# Mutating a minibinder against a DUF2203 family protein

The surface covered by this 83-residue minibinder was a helical face of a DUF2203 family protein from Bacillaceae, where exposed hydrophobic side chains lay among acidic and polar ones.

Target sequence: MFRKYFGLKEANAVLPDVREEMVHLQHLQHEYKTSYHHLQAVKKGRLQEDTTFKEDIFVLESAIDFMEIQALQLLQQLEAAGIYIKSIEKGIVAFPARLDGKSIFLSWKQGEEYISYYYEWSESMEHRRTIGKTDDD

Starting binder: MDFFDFIIELSKVVPFSPDEIEQLEAIFELFIGSDLSSERLQKRYQAFVKFLSKNGAGPSSKSIEKAREIIRKFLRKQLLGEE

All structures and binding effects here were computed, and experiments might show something different. Each mutant was built on, and compared with, the best design up to that point, called the parent sequence.

## p.Ile64Met

Binder Ile64, in helix 4, rested against target Phe58. Our model suggested that p.Ile64Met enhanced recognition of the target, and it was carried forward. Methionine touched the same ring, perhaps fitting it better with a flexible, unbranched chain.

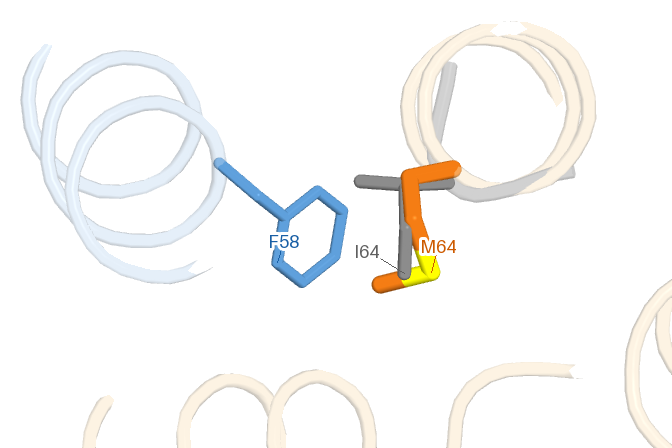
The p.Ile64Met site, with the old side chain gray, the new one orange and target Phe58 blue. In every panel, a dashed line is a polar contact in that particular model; the text counts only contacts that most of the models share.

## p.Ser38Ile + p.Val49Thr

In binder helix 3, Ser38 hydrogen-bonded to target Gln70, and Val49 touched target Ser62. This mutant was expected to bind more strongly than the parent sequence, and both mutations were kept. Ile38 reached target His24 and Leu28, with a backbone hydrogen bond to Gln70, while Thr49 added target Phe58. Binder Gln42 also gained a bond to Gln70, although Tyr45 lost one to target Ser62. Broader packing may have helped, but neither mutation was tested alone.

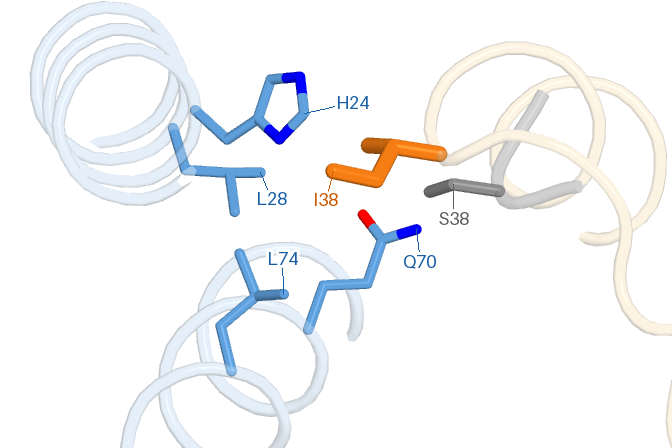
The p.Ser38Ile site with target His24, Leu28, Gln70 and Leu74.

## p.Leu75Lys + p.Leu80Gly

In binder helix 4, Leu75 contacted target Phe66 and Ile69, while Leu80 contacted target Ile69, Leu72, Gln73 and Gln76. By the model's reckoning, this mutant was a much weaker binder than the parent sequence. No reliable complex emerged, plausibly because two hydrophobic contacts were disrupted together.

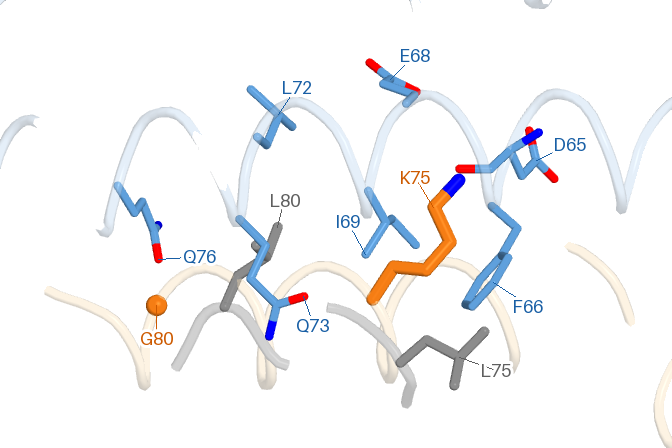
The p.Leu75Lys + p.Leu80Gly mutant overlaid on the parent pose, near target Phe66, Ile69 and Leu72.

## p.Tyr45Thr

Binder Tyr45, in helix 3, lay against target Ser62 and Phe66. The predicted consequence of p.Tyr45Thr was greatly weakened binding. Threonine retained only Phe66, and binder Ile38 lost target His24 and Leu28, suggesting that the large ring had helped seat the helix.

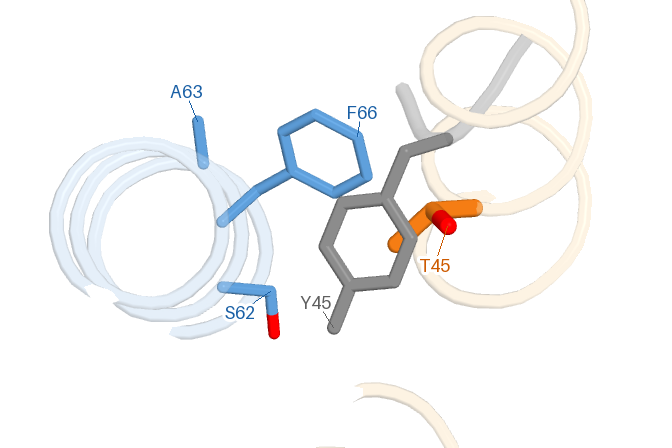
The p.Tyr45Thr site with target Ser62, Ala63 and Phe66.

## p.Arg68Lys + p.Arg76Asn

In binder helix 4, Arg68 touched target Phe58 and formed salt bridges with Glu61 and Asp65, while Arg76 touched target Ile69. With both mutations, the modelled binder gripped the target far worse. Its placement was uncertain. Lysine preserved the charge but may not have spanned both acids as arginine did, and losing Arg76 could also have mattered.

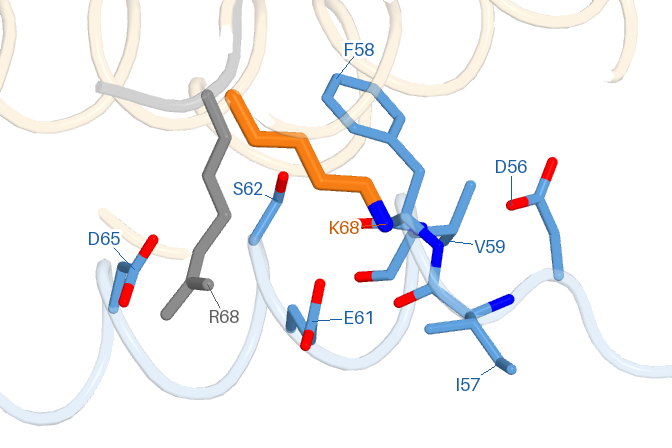
The p.Arg68Lys mutation overlaid on the parent pose, near target Phe58, Glu61 and Asp65.

## p.Leu41Gln + p.Arg76Ile

Binder Leu41, in helix 3, contacted target Phe66, and binder Arg76 contacted target Ile69. The pair had essentially no effect on computed binding and was not kept. Both contacts survived, and Gln41 added a hydrogen bond to target Gln70. Either both mutations were tolerated or their effects cancelled.

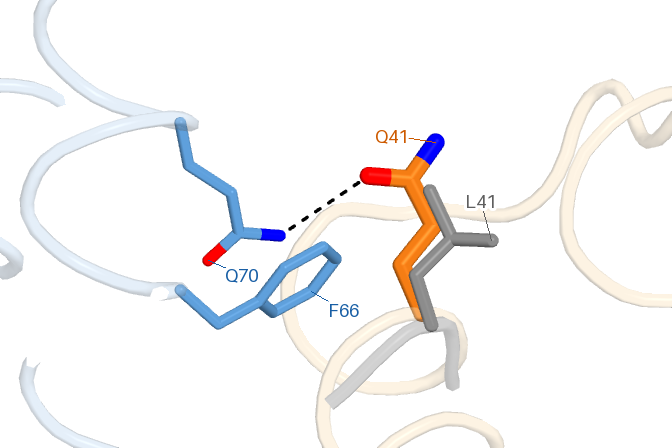
The p.Leu41Gln site with target Phe66 and Gln70.

## p.Ile38Leu + p.Ser53Phe

In binder helix 3, Ile38 met target His24, Leu28 and Gln70, while Ser53 hydrogen-bonded to target Asp56. Our model suggested that these mutations hindered recognition. Leu38 kept the same partners, whereas Phe53 traded the hydrogen bond for contact with target Thr51, Lys54, Glu55 and Phe58. Binder Thr49 lost Phe58, possibly through crowding, though neither mutation could be blamed individually.

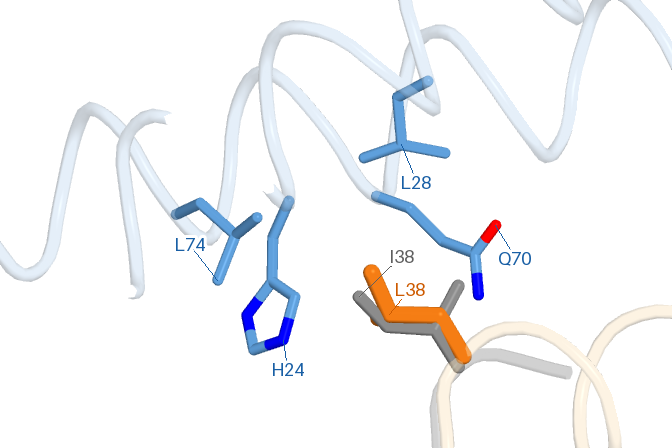
The p.Ile38Leu site with target His24, Leu28, Gln70 and Leu74.

## p.Phe31Val

Binder Phe31 reached from helix 2 to target Phe66. The p.Phe31Val mutant was expected to show weaker binding than the parent sequence. Valine, probably too short, made no lasting target contact, and binder Gln42 lost its hold on target Gln70.

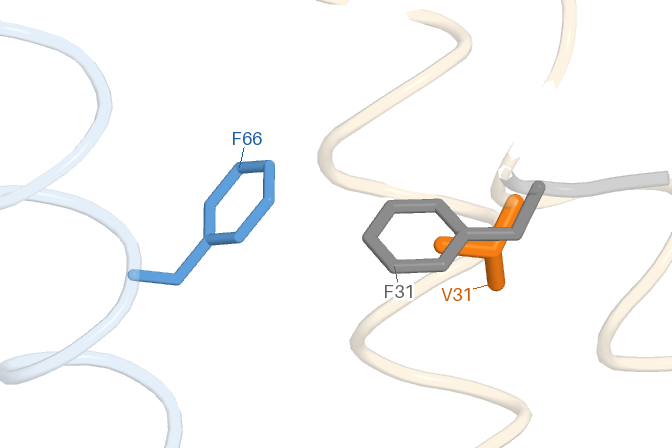
The p.Phe31Val site with target Phe66.

## p.Met64Glu

Binder Met64 sat against target Phe58. By the model's reckoning, p.Met64Glu made a much weaker binder. No dependable pose was found. A carboxylate probably suited this aromatic patch far less than either isoleucine or methionine had.

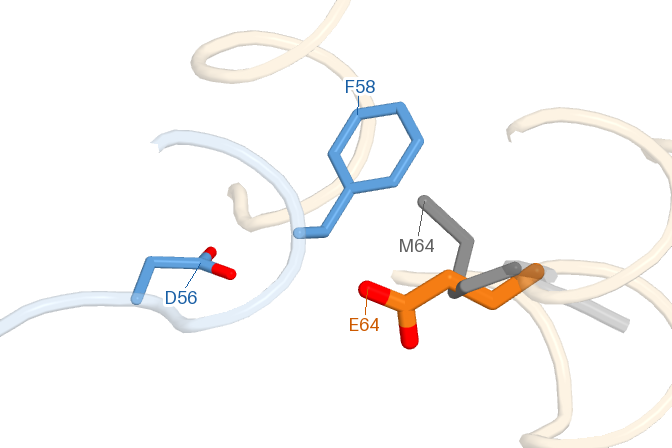
The p.Met64Glu mutation overlaid on the parent pose, near target Asp56 and Phe58.

## p.Gln42His

Binder Gln42, in helix 3, hydrogen-bonded to target Glu31 and Gln70 and touched Phe66. The computed consequence of p.Gln42His was weakened binding. Histidine kept only Phe66, and binder Ile38 lost target His24 and Leu28. The ring apparently could not reproduce the amide's bonding geometry.

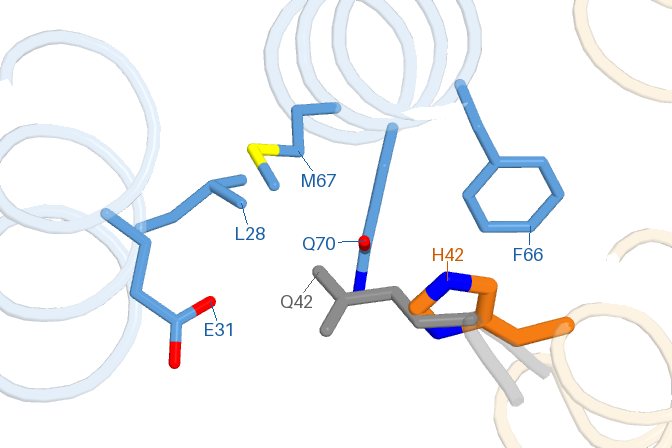
The p.Gln42His site with target Glu31, Phe66 and Gln70.

## p.Leu80Phe

Binder Leu80 nestled against target Ile69, Leu72 and Gln73, with a backbone hydrogen bond to Gln76. With p.Leu80Phe, the binder was predicted to grip far worse. It could not be placed reliably, perhaps because the rigid ring was too bulky here.

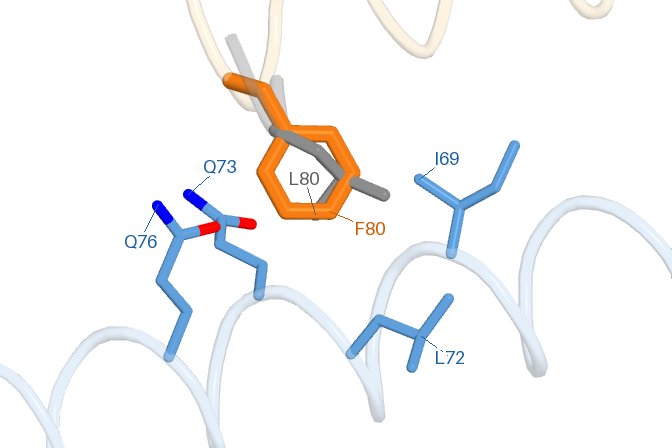
The p.Leu80Phe site with target Ile69, Leu72, Gln73 and Gln76.

## p.Leu75Ile

Binder Leu75 touched target Phe66 and Ile69. The p.Leu75Ile mutation sharply weakened predicted binding. No trustworthy contacts were available to explain so large an effect from an isomer, though branching nearer the backbone may have disturbed packing.

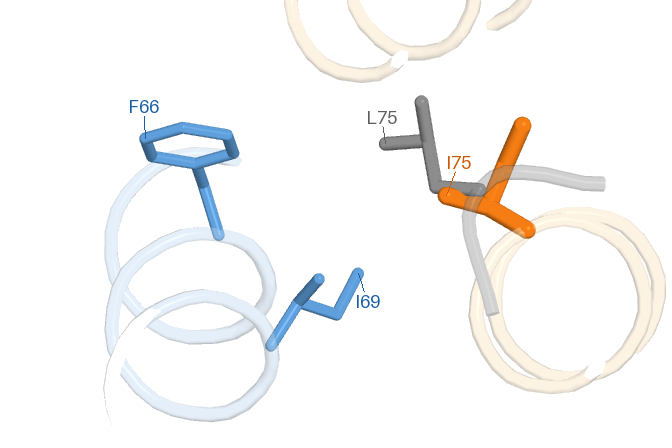
The p.Leu75Ile site with target Phe66 and Ile69.

## p.Leu41Phe + p.Ser53Thr

Binder Leu41 touched target Phe66, and binder Ser53 bonded to target Asp56. Our model suggested that this pair severely hindered recognition. Phe41 still met Phe66, while Thr53 exchanged the bond for contact with target Glu55 and Phe58. Binder Ile38 lost target Leu28 and Gln70, and binder Lys50 lost target Val59. Added bulk at either position may have shifted helix 3.

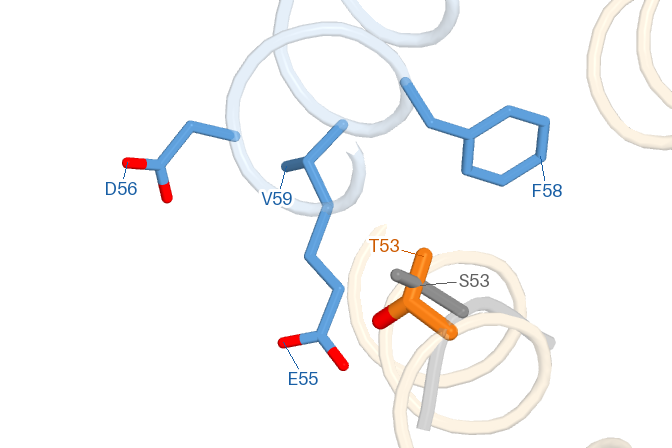
The p.Ser53Thr site with target Glu55, Asp56, Phe58 and Val59.

## p.Glu39Gln + p.Arg68His

Binder Glu39, in helix 3, only grazed target His27, whereas binder Arg68 engaged target Phe58, Glu61 and Asp65. The modelled consequence was greatly weakened binding. No convincing complex formed. Histidine, shorter and mostly neutral, probably could not sustain the salt bridges, although its effect was not isolated.

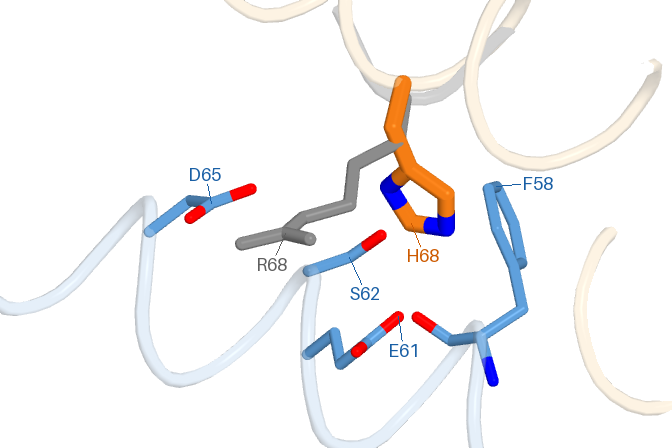
The p.Arg68His mutation overlaid on the parent pose, near target Phe58, Glu61 and Asp65.

## p.Arg72Glu

Binder Arg72, in helix 4, touched target Asp65 and formed a salt bridge with target Glu68. With p.Arg72Glu, the modelled binder gripped far worse. Its position was unresolved, and repulsion from those acids was the likely cause.

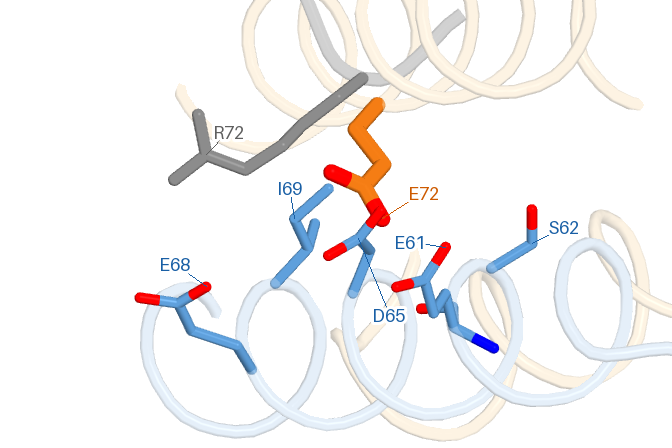
The p.Arg72Glu mutation overlaid on the parent pose, near target Glu61, Asp65 and Glu68.

## p.Leu41Gln + p.Leu79Phe

Binder Leu41 contacted target Phe66, and binder Leu79, in helix 4, contacted target Ile69. The pair improved predicted binding, and both mutations were carried forward. Gln41 kept Phe66 and bonded to target Gln70. Phe79 spread across target Phe66, Ile69 and Gln73, with a backbone hydrogen bond to the last, and binder Arg72 gained a salt bridge to target Asp65. Since p.Leu41Gln had earlier appeared in a neutral pair, the new ring plausibly contributed, but neither mutation was isolated.

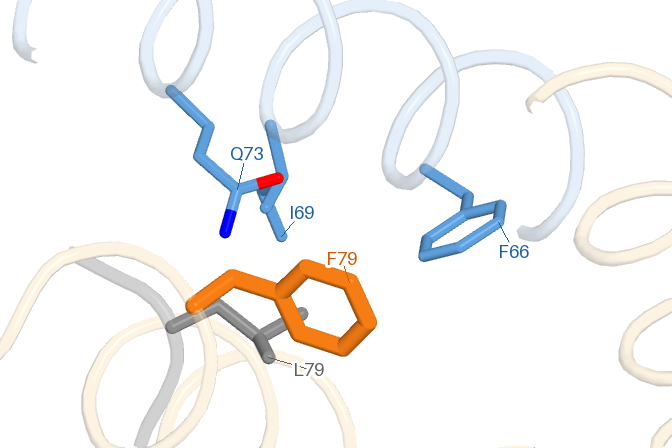
The p.Leu79Phe site with target Phe66, Ile69 and Gln73.

## p.Leu80Gln

Binder Leu80 now lay against target Leu72 and Gln73, retaining the backbone bond to Gln76. The p.Leu80Gln mutant was expected to bind more weakly than the parent sequence. Glutamine merely brushed Gln76, suggesting that this site needed hydrophobicity as well as suitable size.

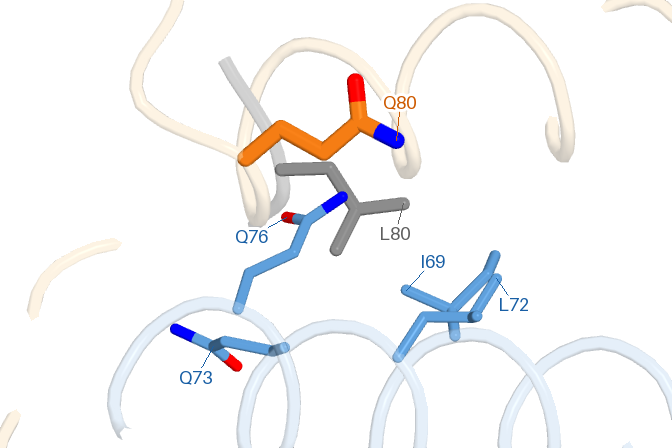
The p.Leu80Gln site with target Ile69, Leu72, Gln73 and Gln76.

## The resulting design and the target's preferences

The best design carried p.Ser38Ile + p.Leu41Gln + p.Val49Thr + p.Ile64Met + p.Leu79Phe. It was predicted to bind far better than the starting binder, with a confidently modelled interface.

Final binder: MDFFDFIIELSKVVPFSPDEIEQLEAIFELFIGSDLSIERQQKRYQAFTKFLSKNGAGPSSKSMEKAREIIRKFLRKQFLGEE

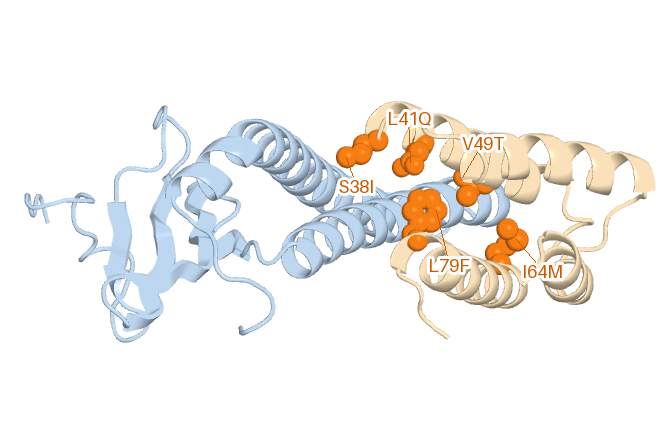
The final complex, with the target pale blue, the binder pale orange and the mutated side chains as orange spheres.

The predictions favored hydrophobic cover for target Phe58, Phe66, Ile69 and Leu72. On the binder, this meant methionine at 64, aromatic rings at 31 and 45, and leucines at 75 and 80. Ile38 with Thr49, and Gln41 with Phe79, were favored as pairs. Among polar contacts, the predictions preferred binder Gln42 facing target Glu31 and Gln70, and binder arginines at 68 and 72 facing the target's acidic patch around Glu61 and Asp65.

The model argued against acidic residues at binder positions 64 and 72, small side chains at 31 and 45, and even hydrophobic replacements for Leu75 or Leu80. Replacing binder Ser53 or Arg68 also looked risky, although that evidence came only from double mutants.